Tuning a Minibinder Against a BFN Domain

The target is a BFN domain-containing protein from Trueperaceae, and the sequence used may represent just one of its domains.

Target sequence: MIAASLEDIAVAGDGNQFLALLKTDAGSILPIFIDAFQAISISAGRSGDDPGRPMTHDLILSMIELFGAKIDRIEITDIVEGVYFAMLVIERQGVNFEIDARPSDALAVAVRSQAPILIAEHVVEQNALVDDYGGNAFEA

The site is a largely hydrophobic surface where helical residues, including the target's Ile60, Met63 and Phe67, meet strand residues such as Leu88, Ile90, Phe97 and Ile99. Its polar residues include Thr56, Arg92, Arg102 and Asp105. The binder, a 71-residue minibinder, engages it with two helices and the loop between them.

Starting binder: SDDDDDDDEEDAELAREALELAERLLEEAERDEGGKGYISADEARLVLRIAEAFARGYIPDDDEVERLLNR

Co-folded model of the target and the binder:
């Protein structure tokens, strides 16, 4: 597993698509397509801004808290035919629960709980983009 | 057995409560066909998966878990 952070949410295509940009500790970028509602939830959780309506990801965390548990981490575990798979790792009293989730839902929960984001090595190696020719050539 | 201890039964009851919440959220998501609701069906299924994991981990009677998930 490789540690990552949510770098940004980018607009893609003709402005109708969104990308969650996960920056790995190795400096590569894993882009994950998300829809506009998913982008709104992730952005609201990241900034702490009130989106004007209750969000499911807040309710999910409330339920986990009610149970006496917490989000330990999220993992981006695989990609199959262009679809990314994610997992919530929930911890309670030393016991871990591994819950399949959409990457967008896992990210929305992670930004609200400040949980670590990890990516499987084969997912990074096969799908992450190096910032063109050395990753940071434009920033140096 | 440890299953009948206060802590074990409290944990099981919390897991049942989480499952009830998940069921209500899924029903709400399915009823709100106009897209005006707070939760999508995909989000409600995530809530249900979490609650199911809690139930399987903390409700010791497998037949009870099956009943709660299938009703």
């Amino acid at each position: 597993m490789i540690a990552a952070s949510l770098e940004d949410i980018a607009v893609a295509g003709d402005g109708n698509q969104f990308l969650a940009l996960l920056k790995t500790d190795a400096g590569s970028i894993l882009p994950i397509f998300i829809d506009a509602f998913q982008a709104i939830s992730i952005s609201a959780g990241r900034s702490g801004d009130d989106p004007g309506r209750p969000m499911t990801h807040d309710l999910i965390l409330s339920m986990i808290e009610l149970f006496g548990a917490k989000i330990d981490r999220i993992e981006i575990t695989d990609i199959v035919e262009g679809v990314y798979f994610a997992m919530l790792v929930i911890e309670r009293q030393g016991v871990n629960f591994e819950i399949d989730a959409r990457p967008s839902d896992a990210l929305a929960v992670a930004v609200r709980s400040q949980a670590p984001i990890l990516i499987a090595e084969h997912v990074v190696e096969q799908n992450a983009l190096v910032d063109d020719y050395g990753g940071n050539a434009f920033e140096a | 057995s440890d299953d009948d201890d206060d802590d074990d039964e409290e944990d099981a009851e919390l897991a049942r409560e989480a499952l009830e919440l998940a069921e209500r959220l899924l029903e709400e998501a399915e009823r709100d066909e106009g897209g005006k609701g707070y939760i999508s069906a995909d989000e409600a299924r995530l809530v249900l998966r979490i609650a199911e994991a809690f139930a399987r981990g903390y409700i010791p009677d497998d037949d009870e878990v099956e009943r709660l998930l299938n009703r």

All structures here are computed, so read every effect on binding as a prediction, not a measurement. Each mutant is made by editing the incumbent, the best binder so far, and is judged against it.

1. For the Tyr58→Met mutant, predicted affinity stays level. On the binder's second helix, Tyr58 lies against the target's Phe67, Arg92 and Phe97. Methionine lets go of Phe97, while the binder's Leu14 and Ala18 pick up the target's Leu66 and Phe67, respectively. These shifts may offset each other, and tyrosine stays.

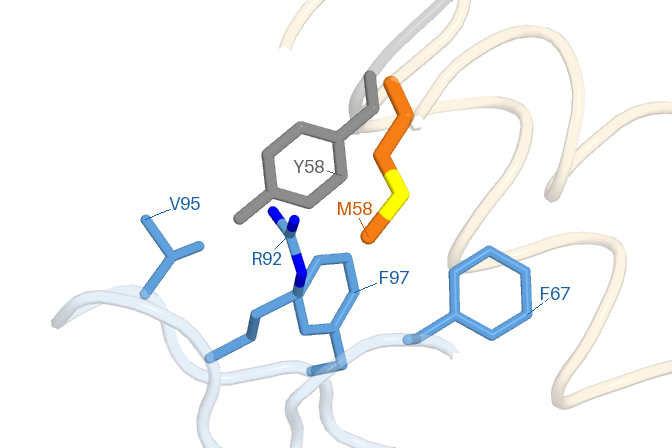
Tyr58→Met beside the target's Phe67, Arg92 and Phe97, with the old side chain gray, the new one orange and target residues blue. Throughout, dashed lines are the polar contacts of just the one model drawn; some don't hold up in repeat predictions, and the text doesn't count them.

2. Next comes Gly35→Glu, and the predicted call is no effect on binding. Neither residue makes lasting contact with the target from this loop position, so the added charge probably has nothing to act on. The incumbent stands.

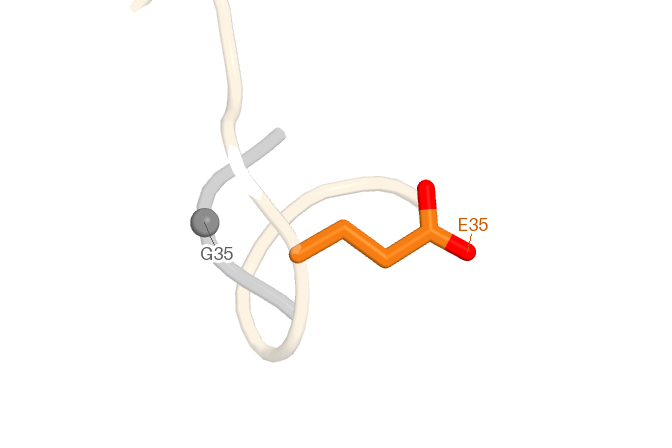
Gly35→Glu, with no target residue near enough to be drawn.

3. For Leu46→Ile, the modeled result is a large loss. Leu46, on the second helix, nestles among the target's Ile60, Leu88, Ala101 and Asp105, but the mutant has no reliable bound arrangement. Isoleucine is the same size but branches closer to the backbone, which may spoil both the fit and the helix.

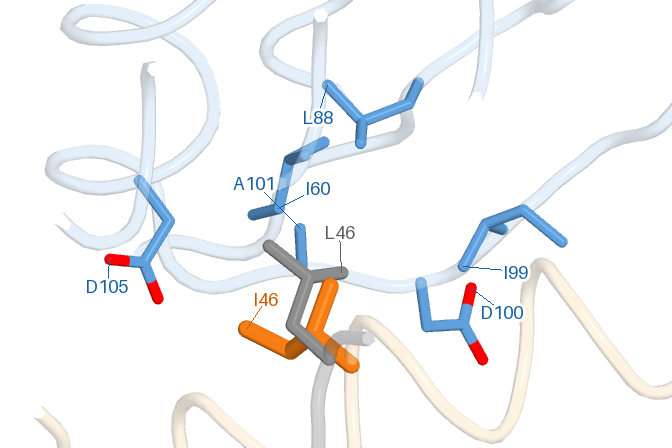
Leu46→Ile among the target's Ile60, Leu88, Ala101 and Asp105.

4. Ile50→Trp is predicted to reduce affinity sharply. One helical turn beyond Leu46, Ile50 sits against the target's Met63, Ile90 and Ile99. With tryptophan, the binder cannot be placed with confidence. The double ring is probably too bulky for this enclosed spot, and isoleucine remains.

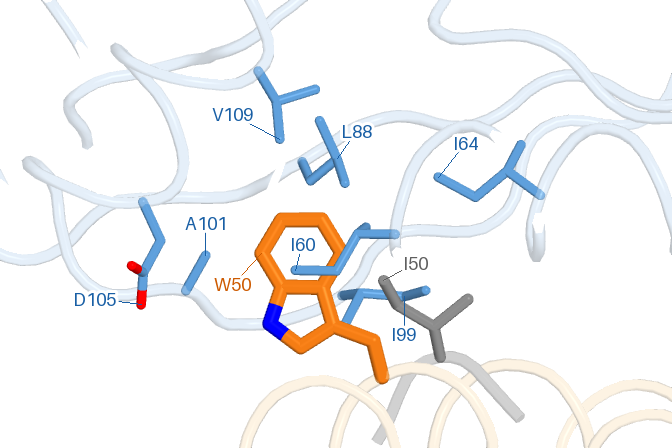
Ile50→Trp near the target's Ile60, Ile64, Leu88 and Ile99.

5. For Glu43→Tyr, the predicted binding outlook is strongly negative. Early in the second helix, Glu43 rests on the target's Thr56 and hydrogen-bonds to it, despite the like charge of the target's Asp105 nearby. Tyrosine removes that charge, yet no dependable complex emerges. The hydrogen bond, or a slim side chain, may matter more than the repulsion.

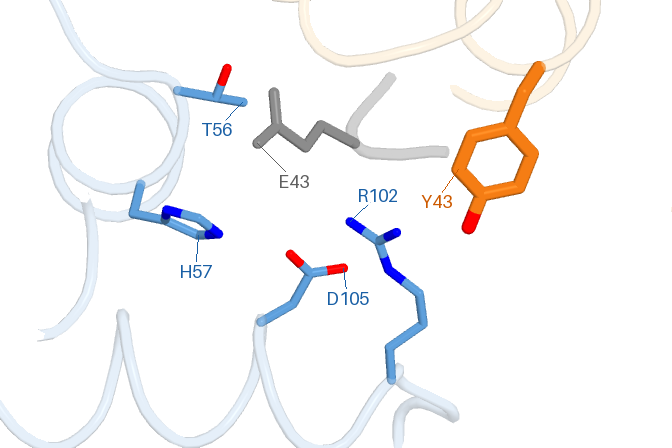
Glu43→Tyr, overlaid on the earlier design's pose, with the target's Thr56, His57, Arg102 and Asp105.

6. For Gly57→Ala, computed binding is stronger. Toward the end of the second helix, glycine only grazes the target's Phe97, whereas alanine's methyl group settles against the ring. Alanine also favors helices more than glycine does, so both effects may contribute. This mutant becomes the incumbent.

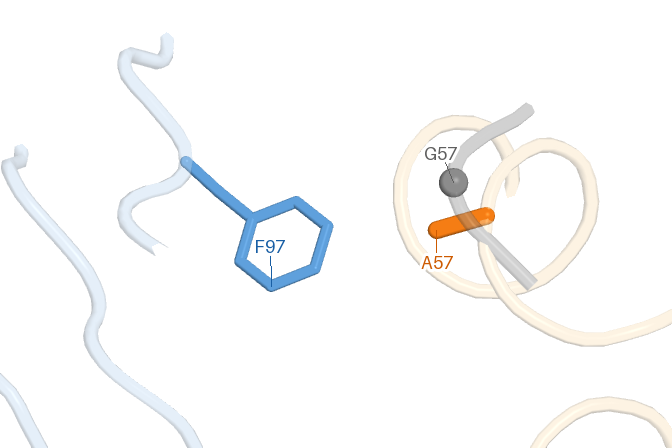
Gly57→Ala next to the target's Phe97.

7. For Ala18→Val + Leu46→Ile + Val47→Arg + Arg49→Pro, predicted affinity falls steeply. In the incumbent, Ala18 touches the target's Met63, Val47 meets its Ile60 and Met63, and Arg49 hydrogen-bonds to the backbone of its Asp100. The mutant has no trustworthy placement. Leu46→Ile was already damaging alone, so the other edits cannot be judged, although charge on a greasy surface and proline within a helix are both chemically risky. None is kept.

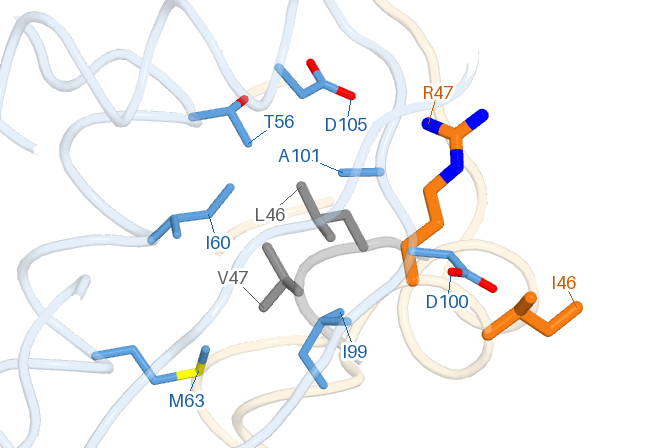
Val47→Arg and Leu46→Ile, overlaid on the earlier design's pose, near the target's Thr56, Ile60, Met63 and Ala101.

8. With Ser40→Pro, the predicted call is unchanged binding. In the loop before the second helix, serine brushes the target's Arg102, and proline instead brushes its Thr56. Such a marginal position seems able to accept a rigid ring, but the edit is not adopted here.

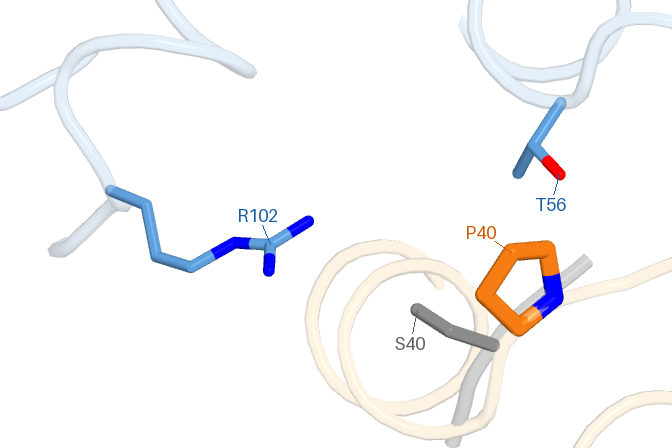
Ser40→Pro with the target's Thr56 and Arg102.

9. For Leu21→Met, the modeled result is parity with the incumbent. On the first helix, Leu21 leans on the target's Met63, and the longer methionine also reaches its Leu59. The extra contact brings no clear benefit, perhaps because flexibility has a cost, so leucine stays.

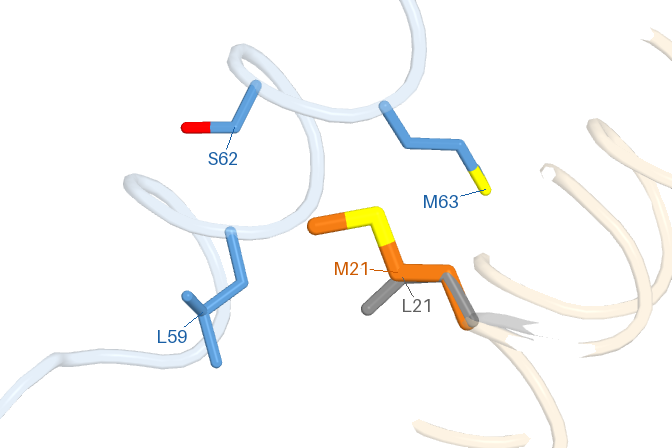
Leu21→Met beside the target's Leu59, Ser62 and Met63.

10. Leu14→Phe + Leu25→Trp + Ala53→Met + Phe54→Ile is predicted to weaken binding severely. On the first helix, Leu14 and Leu25 cover the target's Phe67 and Leu59. On the second, Ala53 skims the target's Phe97 and Ile99, while Phe54 fits among its Phe67, Ile90 and Phe97. The mutant yields no convincing complex. Enlarging three side chains while shrinking another may disrupt the fit, but no single edit can be blamed, and all are discarded.

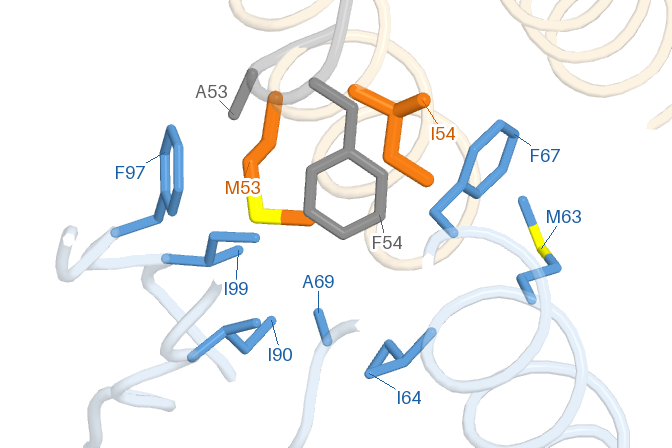
Phe54→Ile and Ala53→Met near the target's Phe67, Ile90, Phe97 and Ile99.

11. For Glu43→His, the predicted outlook is negative. Histidine still rests on the target's Thr56 but hydrogen-bonds to its Arg102 and Asp105 instead. The binder's Ile50 gains the target's Ile64, while its Leu21, Leu25 and Tyr38 lose the target's Met63, Leu59 and Arg53, respectively. As with tyrosine, a ring here fares worse than glutamate, possibly because the bond to Thr56 helps seat the binder. Glu43 stays.

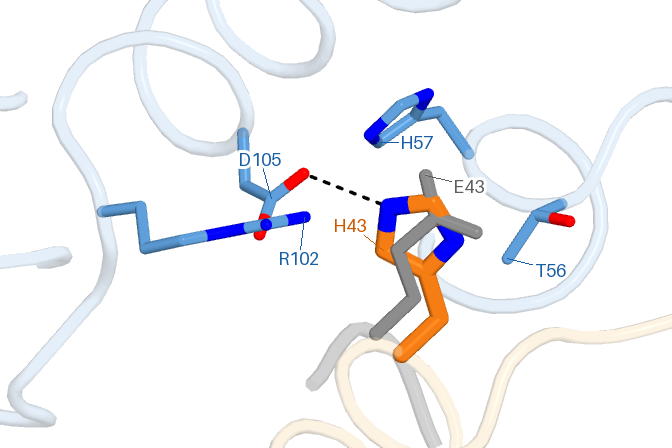
Glu43→His with the target's Thr56, His57, Arg102 and Asp105.

12. For Phe54→Met, computed binding is weaker. Methionine keeps the target's Phe67 and Phe97 but loses its Ile90. A broad, rigid ring probably fills this space between helix and strands better than a flexible chain, and phenylalanine is retained.

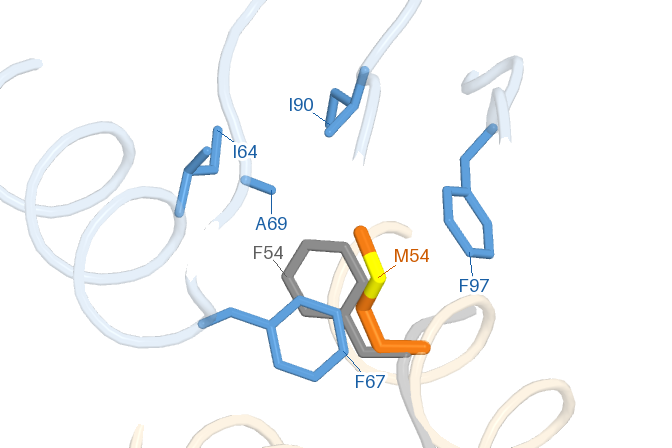
Phe54→Met among the target's Phe67, Ile90 and Phe97.

13. For Ala18→Phe, predicted affinity rises. In the incumbent, this first-helix alanine touches the target's Met63, whereas phenylalanine spreads across its Met63, Leu66 and Phe67. The ring appears to cover hydrophobic surface that alanine leaves open. This mutant is the new incumbent.

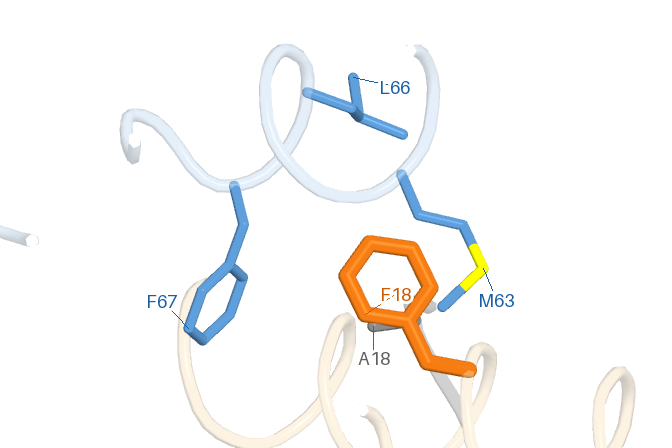
Ala18→Phe against the target's Met63, Leu66 and Phe67.

14. With Leu46→Met, the predicted call is reduced binding. Methionine meets the same target residues as leucine (Ile60, Leu88, Ala101 and Asp105), and the binder's Ala15 even gains the target's Phe67, so the contacts do not explain the drop. Together with the isoleucine result, it suggests a preference for leucine's particular shape. Leu46 remains.

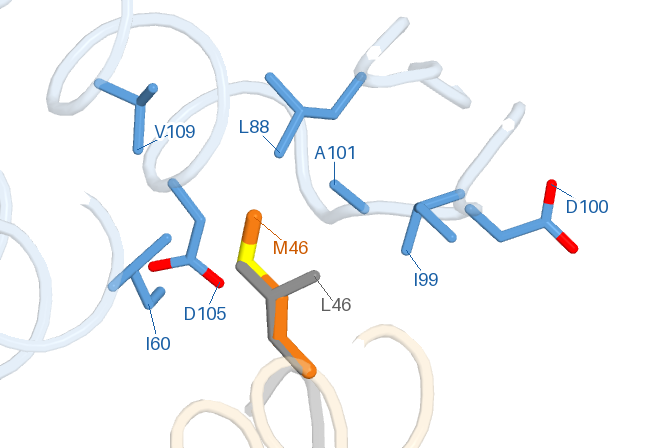
Leu46→Met among the target's Ile60, Leu88, Ala101 and Asp105.

15. For Asp42→Glu, the modeled result is about equal to the incumbent. At the start of the second helix, Asp42 forms a salt bridge with the target's Arg102. The longer glutamate still lies against that arginine but loses the bridge, which suggests that this pairing is not decisive. Aspartate stays.

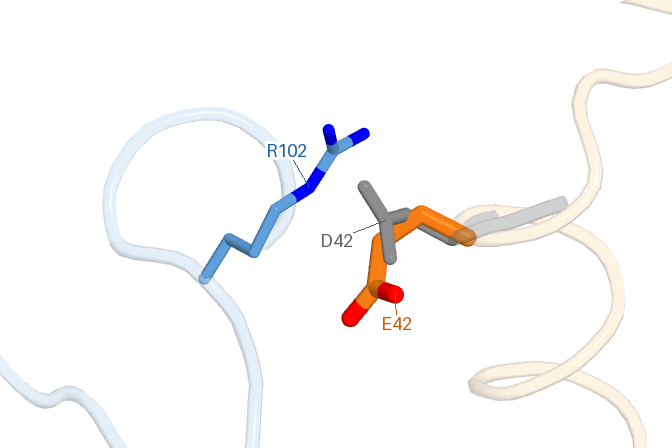
Asp42→Glu beside the target's Arg102.

16. Asp6→Glu + Phe18→Leu + Ser40→Pro + Ala51→Met is predicted to enhance affinity. Position 6 has no lasting target contact either way. Leu18 keeps the target's Met63 and Phe67 but gives up Leu66, and Pro40, neutral when tried alone, again grazes the target's Thr56. On the second helix, Met51 reaches the target's Met63, where alanine had no stable contact. The binder's Ile50 and Phe54 also gain the target's Ile64, and its Ala15 gains the target's Phe67. Fuller hydrophobic packing is a plausible cause, but no single edit can take the credit. All four are carried forward.

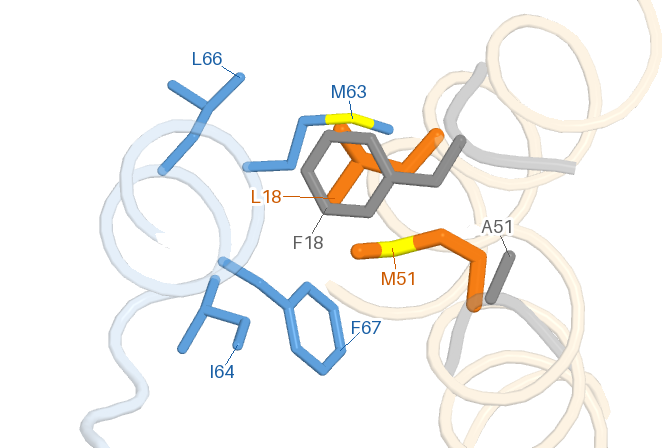
Phe18→Leu and Ala51→Met with the target's Met63, Ile64, Leu66 and Phe67.

This last mutant is the best overall, with a confidently modeled interface and much stronger predicted binding than the start. Relative to the starting binder, it carries Asp6→Glu + Ala18→Leu + Ser40→Pro + Ala51→Met + Gly57→Ala.

Final binder: SDDDDEDDEEDAELARELLELAERLLEEAERDEGGKGYIPADEARLVLRIMEAFARAYIPDDDEVERLLNR

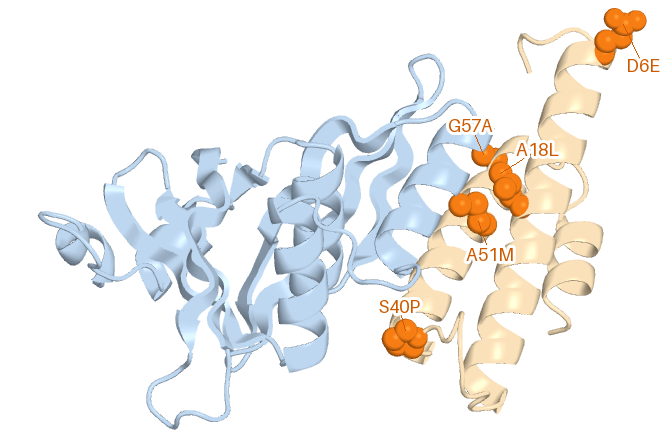
The final complex, with the target pale blue, the binder pale orange and the side chains that differ from the start as orange spheres.

The predictions favor a closely fitted hydrophobic core on the binder's second helix: leucine at 46 against the target's Ile60 and Leu88, isoleucine at 50 against its Ile90 and Ile99, and phenylalanine at 54 between its Phe67 and Phe97. They also favor glutamate at 43, hydrogen-bonded to the target's Thr56.

Around that core, they favor added nonpolar coverage: alanine at binder position 57 against the target's Phe97, and a large hydrophobic residue at 18 over its Met63 and Phe67. Methionine at 51 may help too, though it is tested only in combination. Binder positions 21, 35, 40, 42 and 58 tolerate the substitutions tried. The edits to avoid are isoleucine or methionine at 46, tryptophan at 50, methionine at 54, and tyrosine or histidine at 43.